Scientist: The site on RimI, the ribosomal protein S18 acetylase from Paenibacillus, mixes charged helical side chains with nonpolar patches on strands and loops. How does a nanobody cover the greasy parts without leaving buried polar groups short of partners?

The target sequence is: MLRLRKPKRDDPLIYKLIVKELIPQSHLQWDQQQILDDLPDRLGEGVTYVETTRGRFMGFIHVFKHQENLVIDMLAVDSRYQGTGIGSKLLEKAEHYGLLKKCRQSVLLSDYGNEQAKRFYLRHGYHIARFLPSVICYEMTKKL

The starting nanobody is: EVQLVESGGGLVQAGGSLRLSCVASGISVVMNLVAWYRQPPGNERDWVATIAFGGTDYADSVKGRFTVSRDNAKNTLYLQMNSLEPEDTATYYCWDANLDIWGQGTLVTVSS

The predicted pose of the binder on its target:
Amino acid sequence: MLRLRKPKRDDPLIYKLIVKELIPQSHLQWDQQQILDDLPDRLGEGVTYVETTRGRFMGFIHVFKHQENLVIDMLAVDSRYQGTGIGSKLLEKAEHYGLLKKCRQSVLLSDYGNEQAKRFYLRHGYHIARFLPSVICYEMTKKL
Amino acid sequence: EVQLVESGGGLVQAGGSLRLSCVASGISVVMNLVAWYRQPPGNERDWVATIAFGGTDYADSVKGRFTVSRDNAKNTLYLQMNSLEPEDTATYYCWDANLDIWGQGTLVTVSS
Repeated sequence: MLRLRKPKRDDPLIYKLIVKELIPQSHLQWDQQQILDDLPDRLGEGVTYVETTRGRFMGFIHVFKHQENLVIDMLAVDSRYQGTGIGSKLLEKAEHYGLLKKCRQSVLLSDYGNEQAKRFYLRHGYHIARFLPSVICYEMTKKL
Repeated sequence: EVQLVESGGGLVQAGGSLRLSCVASGISVVMNLVAWYRQPPGNERDWVATIAFGGTDYADSVKGRFTVSRDNAKNTLYLQMNSLEPEDTATYYCWDANLDIWGQGTLVTVSS
């Protein structure tokens, strides 16, 4: 079931997915306690959608609007459910939110070495706009 | 409208310390991926440090001397600069990568 985030129910599970699925793709030195402490504030702006089925927490996407851009902050799918279309459902829902908010473009940063994410976004009509050396990420965009 | 405002620059003697601040105004947003840059007089902007959601990275020239940190309650990022050298003289900028916005800069002058 694709639905809006319920903070008390979902945030511990979102944290686990960040640690499991997103941190390993980053070149940065991560502090897991800092992530846990910052998560409510990070998710306090914009909207977060979650995908659940029969009590299984399968994935989430967090997005916010800035000017005419839908900014995709985070997207993660549990490795057990990757390749089953859940990431696509989350992305399409978030892009629809962007359209309702009058966004003209969707924008994200993808870690340079994360080939799976790069292929995923290319498949969904994104293109690489630039490389950002200071954060070692591709900026990827799609017109909405 | 979101604006980034740097402060804390000034004149300091070599070997001294200074702490710069970068405040996001106009909205209450956790600054997720921010880099500090500096522009020495007459030169291009150089990357200094990056602070992300839970992570940091530093240019080789400042490792061990500079530290980035965050205070979410104040919507503020900090650059702590220790053991300053005359070569650190520059205008320092913060840049939010997700929003692609720059602050106006704060001047740091390190005298010998």

Colleague: Every structure and outcome here is computed, and nothing is measured. Numbering is sequential along each chain, with no antibody scheme. At the start, the binder's Phe53 in CDR2 nestles among the target's Trp30, Ile35, Asp38, Leu39, Arg42 and Met74. CDR1 meets the charged patch, CDR3 lies against the strands, and the framework adds polar links. Each candidate is compared with the template, the best design so far.

Scientist: What does Ser28Tyr do in CDR1?

Colleague: The predicted effect is neutral, so the template stays. Serine only grazes the target's Glu45, while tyrosine rests against it. That extra contact apparently adds little.

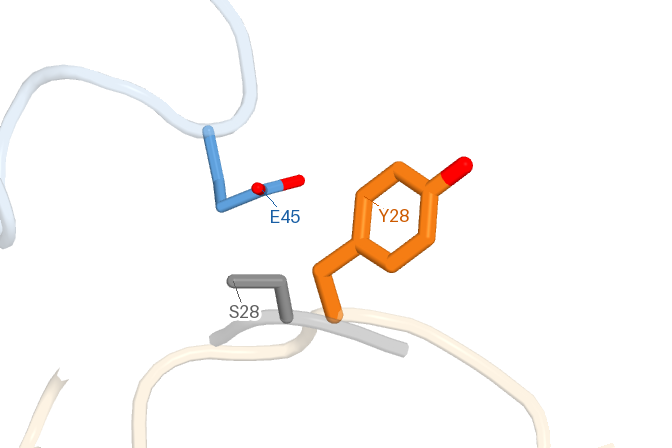
Ser28Tyr beside the target's Glu45, with the old side chain gray, the new one orange and target residues blue. In every panel, a dashed line is a polar contact in that particular model; the text follows the consensus of the predictions, so the two can differ.

Scientist: And Gly55Asp, in CDR2?

Colleague: Its predicted effect is negative. Glycine skims the target's Leu28, Gln29 and Trp30, and with aspartate the binder cannot be placed reliably. A charged side chain may be hard to fit against this loop.

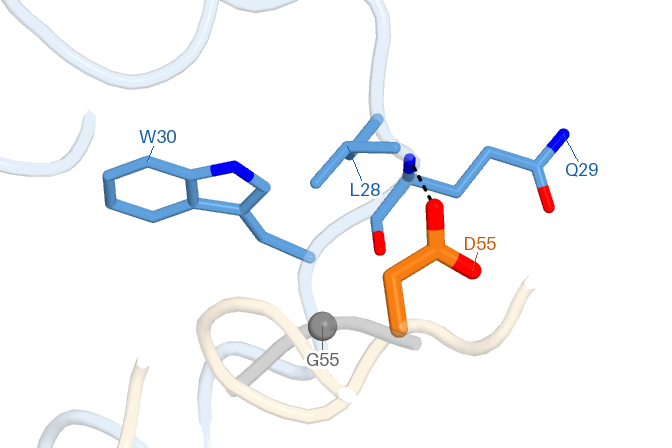
Gly55Asp with the target's Leu28, Gln29 and Trp30.

Scientist: What about Leu33Tyr/Thr50Gln/Gly55Leu, across CDR1 and CDR2?

Colleague: Together they have a negative predicted effect. In the template, Leu33 touches the target's Val135, Thr50 hydrogen bonds to the backbone of its Ser134, and Gly55 lies by its loop. The candidate's binding geometry is uncertain. Larger side chains could crowd the interface, but no single change can be blamed.

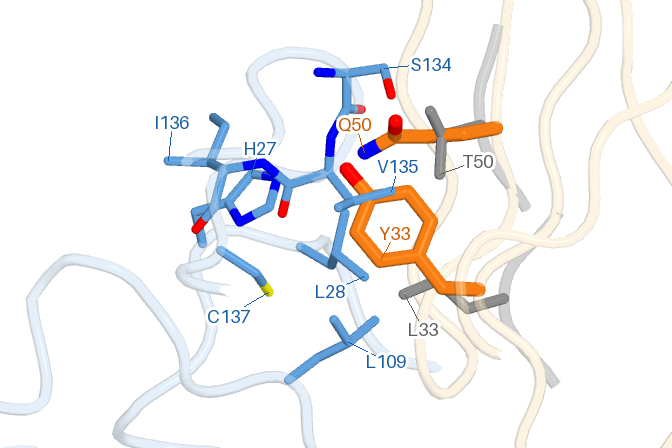
Leu33Tyr and Thr50Gln laid onto the template's pose, near the target's Leu28, Leu109, Ser134 and Val135.

Scientist: How does Met31Leu fare in CDR1?

Colleague: The predicted effect is positive, and this becomes the template. Methionine has no consistent partner, whereas leucine settles against the target's Glu45 and Phe64. The binder's Val30 backbone gains a hydrogen bond to the target's Arg42, though the binder's Asn32 loses its bonds to that arginine and the target's Asp73. The less flexible leucine plausibly seats better beside the aromatic ring.

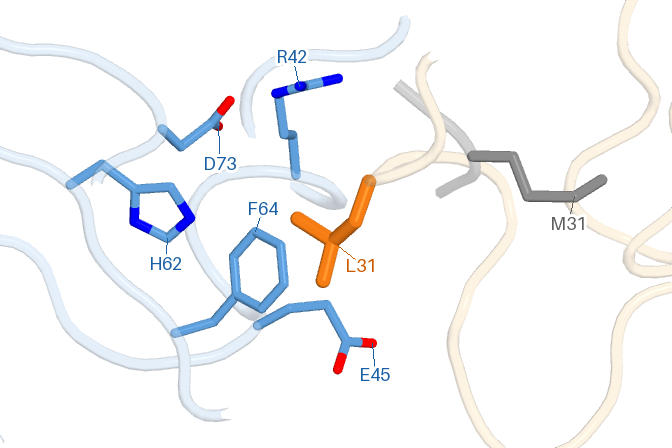
Met31Leu with the target's Arg42, Glu45, Phe64 and Asp73.

Scientist: What happens with Ala52His in CDR2?

Colleague: It has a large negative predicted effect. Alanine just brushes the target's Leu28, and with histidine the model finds no dependable placement. The ring may not fit in this template, but there are no new contacts to explain the result.

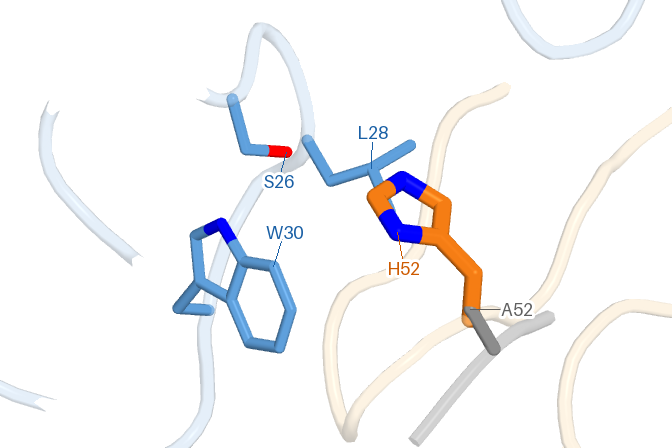
Ala52His laid onto the template's pose, with the target's Ser26, Leu28 and Trp30.

Scientist: And Leu31Ile, in CDR1?

Colleague: The predicted effect is negative, so leucine stays. Isoleucine loses hold of the target's Glu45 and Phe64, and the binder's Val30 backbone bond goes too. Methionine, leucine and isoleucine are all hydrophobic, so shape seems to matter, with leucine's branch further from the backbone suiting this patch.

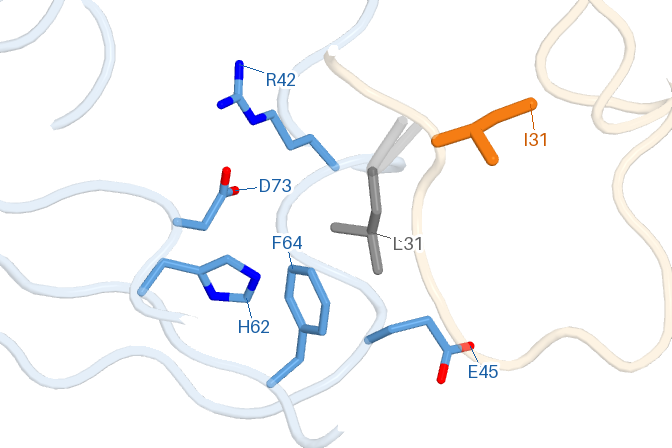
Leu31Ile with the target's Arg42, Glu45 and Phe64.

Scientist: What does the pair Leu33Tyr/Ala52His give?

Colleague: A negative predicted effect. Where leucine meets only the target's Val135, tyrosine also reaches its Leu109 and Cys137 and bonds to the Val135 backbone. Histidine presses on the target's Leu28 and hydrogen bonds to its Arg42. However, the binder's Val30 loses its bond to that arginine and its contact with the target's Asp41. Such losses in CDR1 may outweigh the gains.

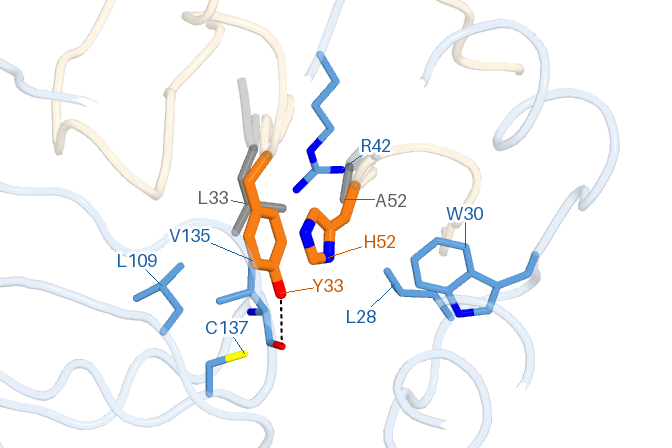
Leu33Tyr/Ala52His with the target's Leu28, Arg42, Leu109, Val135 and Cys137.

Scientist: Asp57Asn removes a charge from CDR2. What follows?

Colleague: The predicted effect is about neutral, and the template stands. Either side chain makes only glancing contact with the target's Leu28, and asparagine also grazes its Ile136, so the charge seems unimportant here. The binder's Leu31 loses its packing while its Asn32 regains the target's Arg42, and the contacts don't explain why this evens out.

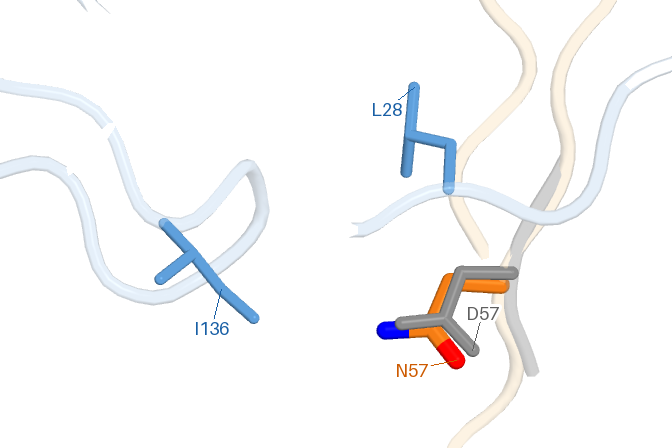
Asp57Asn with the target's Leu28 and Ile136.

Scientist: How about Ala52Met/Gly55Tyr/Leu99Tyr, in CDR2 and CDR3?

Colleague: This candidate's predicted effect is negative. Methionine, like alanine, hardly engages, and Tyr99 keeps leucine's contact with the target's His66. Tyr55 leans on the target's Leu28, and its backbone bonds to the target's Gln34. The binder shifts, gaining some links but losing others, including those from its Leu33 and Tyr37 to the target's Val135 and Ser134. That displacement may be the cost.

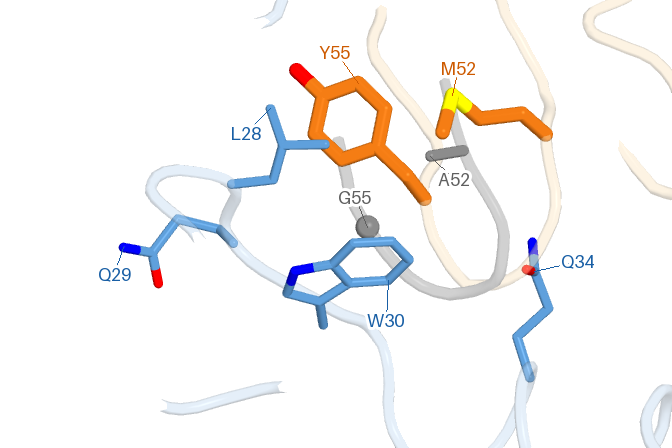
Gly55Tyr and Ala52Met with the target's Leu28, Gln29, Trp30 and Gln34.

Scientist: What about Asn98Ile in CDR3?

Colleague: Here the predicted effect is positive, and the change joins the template. Asparagine lies against the target's Val71, and isoleucine keeps that contact while adding the target's Leu109. A hydrocarbon probably suits these nonpolar neighbours better than an amide, which gives up water without finding a hydrogen bond.

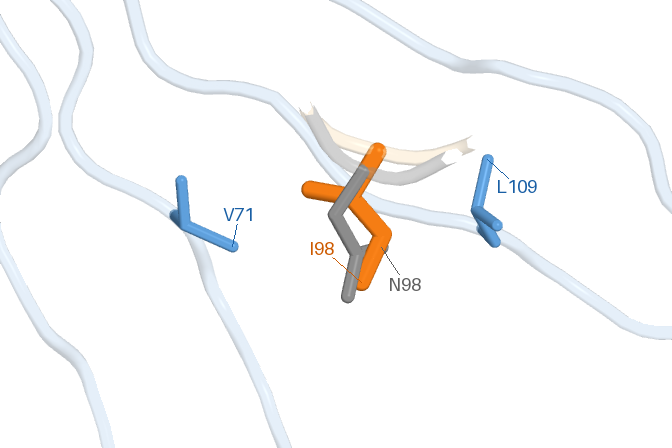
Asn98Ile with the target's Val71 and Leu109.

Scientist: And Leu33Tyr by itself?

Colleague: Alone, its predicted effect is negative. The side chain trades the target's Val135 for its Leu109. Nearby, the binder's Val30 and Leu31 lose the target's Arg42 and Glu45, respectively. In this template the larger ring seems to unsettle CDR1.

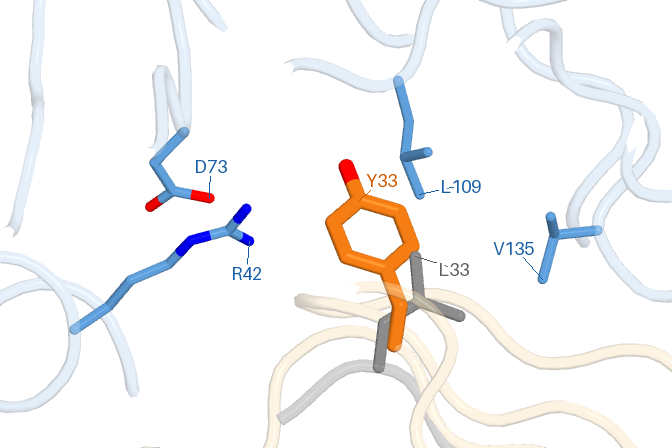
Leu33Tyr with the target's Arg42, Asp73, Leu109 and Val135.

Scientist: What comes of Val30Ile/Ala52His/Asp57Asn, spanning CDR1 and CDR2?

Colleague: The predicted effect is positive, and all three enter the template. Ile30 keeps valine's hold on the target's Arg42 and extends to its Asp38 and Asp41. His52 hydrogen bonds to the same arginine, which alanine's side chain cannot do, while Asn57 eases away from the target's His27. Elsewhere, the binder's Ser28 gains a bond to the target's Glu45, and the binder's Tyr37 loses the target's Ser134. Enclosing the arginine may help, but no change is isolated, and histidine's earlier results suggest that it depends on its surroundings.

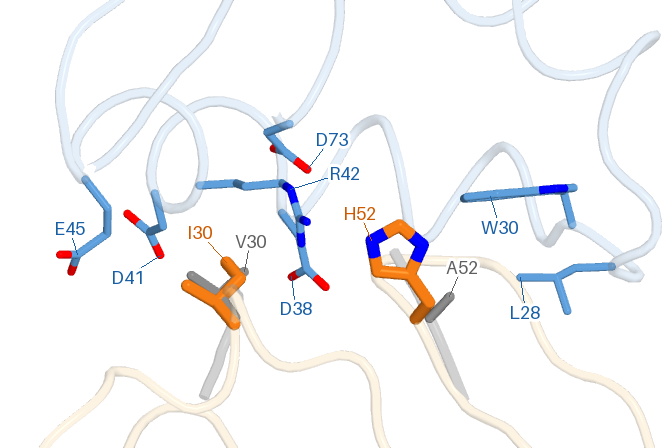
Val30Ile and Ala52His with the target's Leu28, Asp38, Asp41 and Arg42.

Scientist: And Ser28Arg/Leu33Tyr, both in CDR1?

Colleague: The pair has a positive predicted effect and is carried into the template. Arginine replaces serine's hydrogen bond to the target's Glu45 with salt bridges to its Asp41 and Glu45. Tyrosine now keeps the target's Val135 while adding its Leu109. Charge pairing could supply what tyrosine at binder position 28 does not, but arginine never appears alone, so the credit stays with the pair.

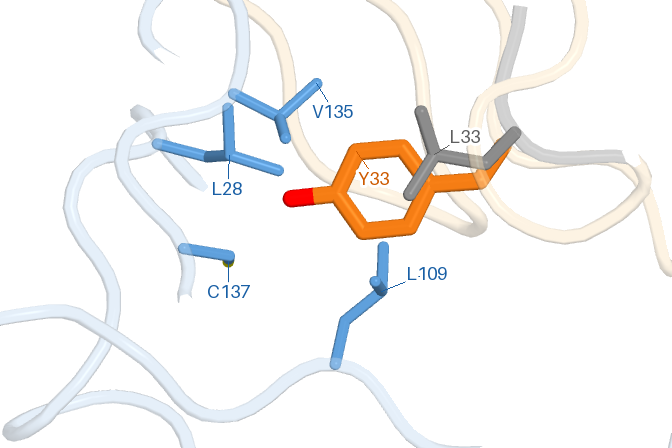
Leu33Tyr with the target's Leu28, Leu109, Val135 and Cys137.

Scientist: What does Gly55Val do in CDR2?

Colleague: The predicted effect is strongly negative. Valine makes fuller contact than glycine with the target's Leu28 and Trp30, but the backbone bond between the binder's Thr56 and the target's Gln29 disappears. The binder's Phe53 also loses the target's Leu39, and the binder's Arg28 its bridge to the target's Asp41. As with aspartate, a side chain here may keep the two loops from fitting closely.

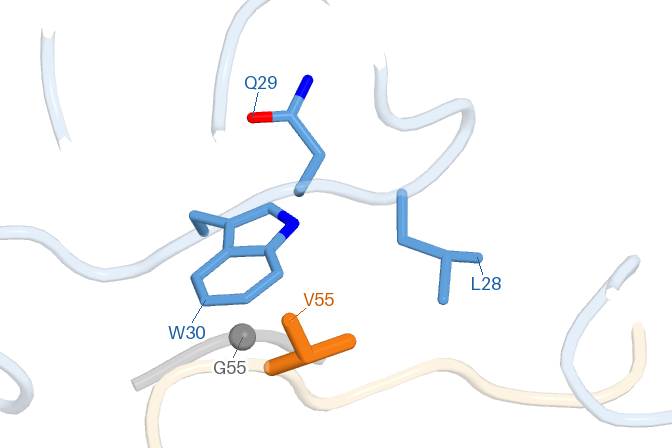
Gly55Val with the target's Leu28, Gln29 and Trp30.

Scientist: What about Leu31Phe/Tyr33Phe/Ala97Pro, in CDR1 and CDR3?

Colleague: That combination has a large negative predicted effect. Phe31 keeps leucine's partners and adds the target's Arg42, while Phe33 keeps tyrosine's. Pro97 swaps alanine's contact with the target's Val135 for a backbone bond to its Arg130. These contacts don't explain the drop, though crowding or proline's rigid backbone might.

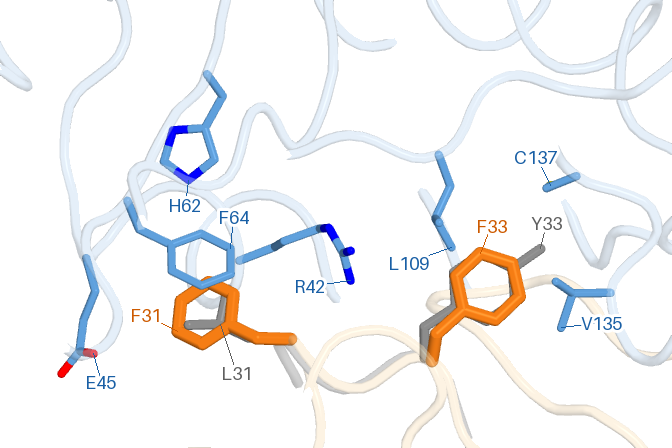
Leu31Phe and Tyr33Phe with the target's Arg42, Glu45, Phe64, Leu109 and Val135.

Scientist: Which design comes out best overall?

Colleague: The template carrying Ser28Arg/Val30Ile/Met31Leu/Leu33Tyr/Ala52His/Asp57Asn/Asn98Ile. Relative to the start, the predicted effect is large and positive, and the interface is modelled with confidence.

Its sequence is: EVQLVESGGGLVQAGGSLRLSCVASGIRVILNYVAWYRQPPGNERDWVATIHFGGTNYADSVKGRFTVSRDNAKNTLYLQMNSLEPEDTATYYCWDAILDIWGQGTLVTVSS

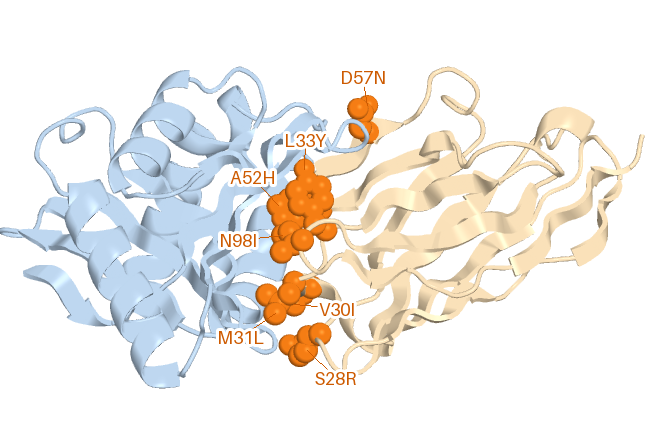
The whole final complex, with the target pale blue, the binder pale orange and side chains that differ from the start as orange spheres.

Scientist: So what does this target want from a binder?

Colleague: The predictions favor nonpolar side chains of the right shape: leucine at binder position 31 against the target's Phe64, and isoleucine at 98 against its Val71 and Leu109. Each improves the design as a single change. In combinations, they favor the binder's Ile30 and His52 around the target's Arg42, a positive Arg28 facing the target's Asp41 and Glu45, and an aromatic Tyr33 spanning the target's Leu109 and Val135.

The modelled interface also rests on binder residues that are never varied. Phe53 fills a largely hydrophobic pocket, Tyr37 and Thr50 hydrogen bond to the target's Ser134, and Arg70 and Asp100 pair with the target's Asp38 and Arg130.

The predictions favor keeping glycine at binder position 55, where its neighbours bond backbone to backbone with the target's loop. They disfavor isoleucine at 31, the Leu31Phe/Tyr33Phe/Ala97Pro combination, and His52 or Tyr33 introduced alone. Added bulk tends to fare poorly here when its new contacts come at the expense of established hydrogen bonds.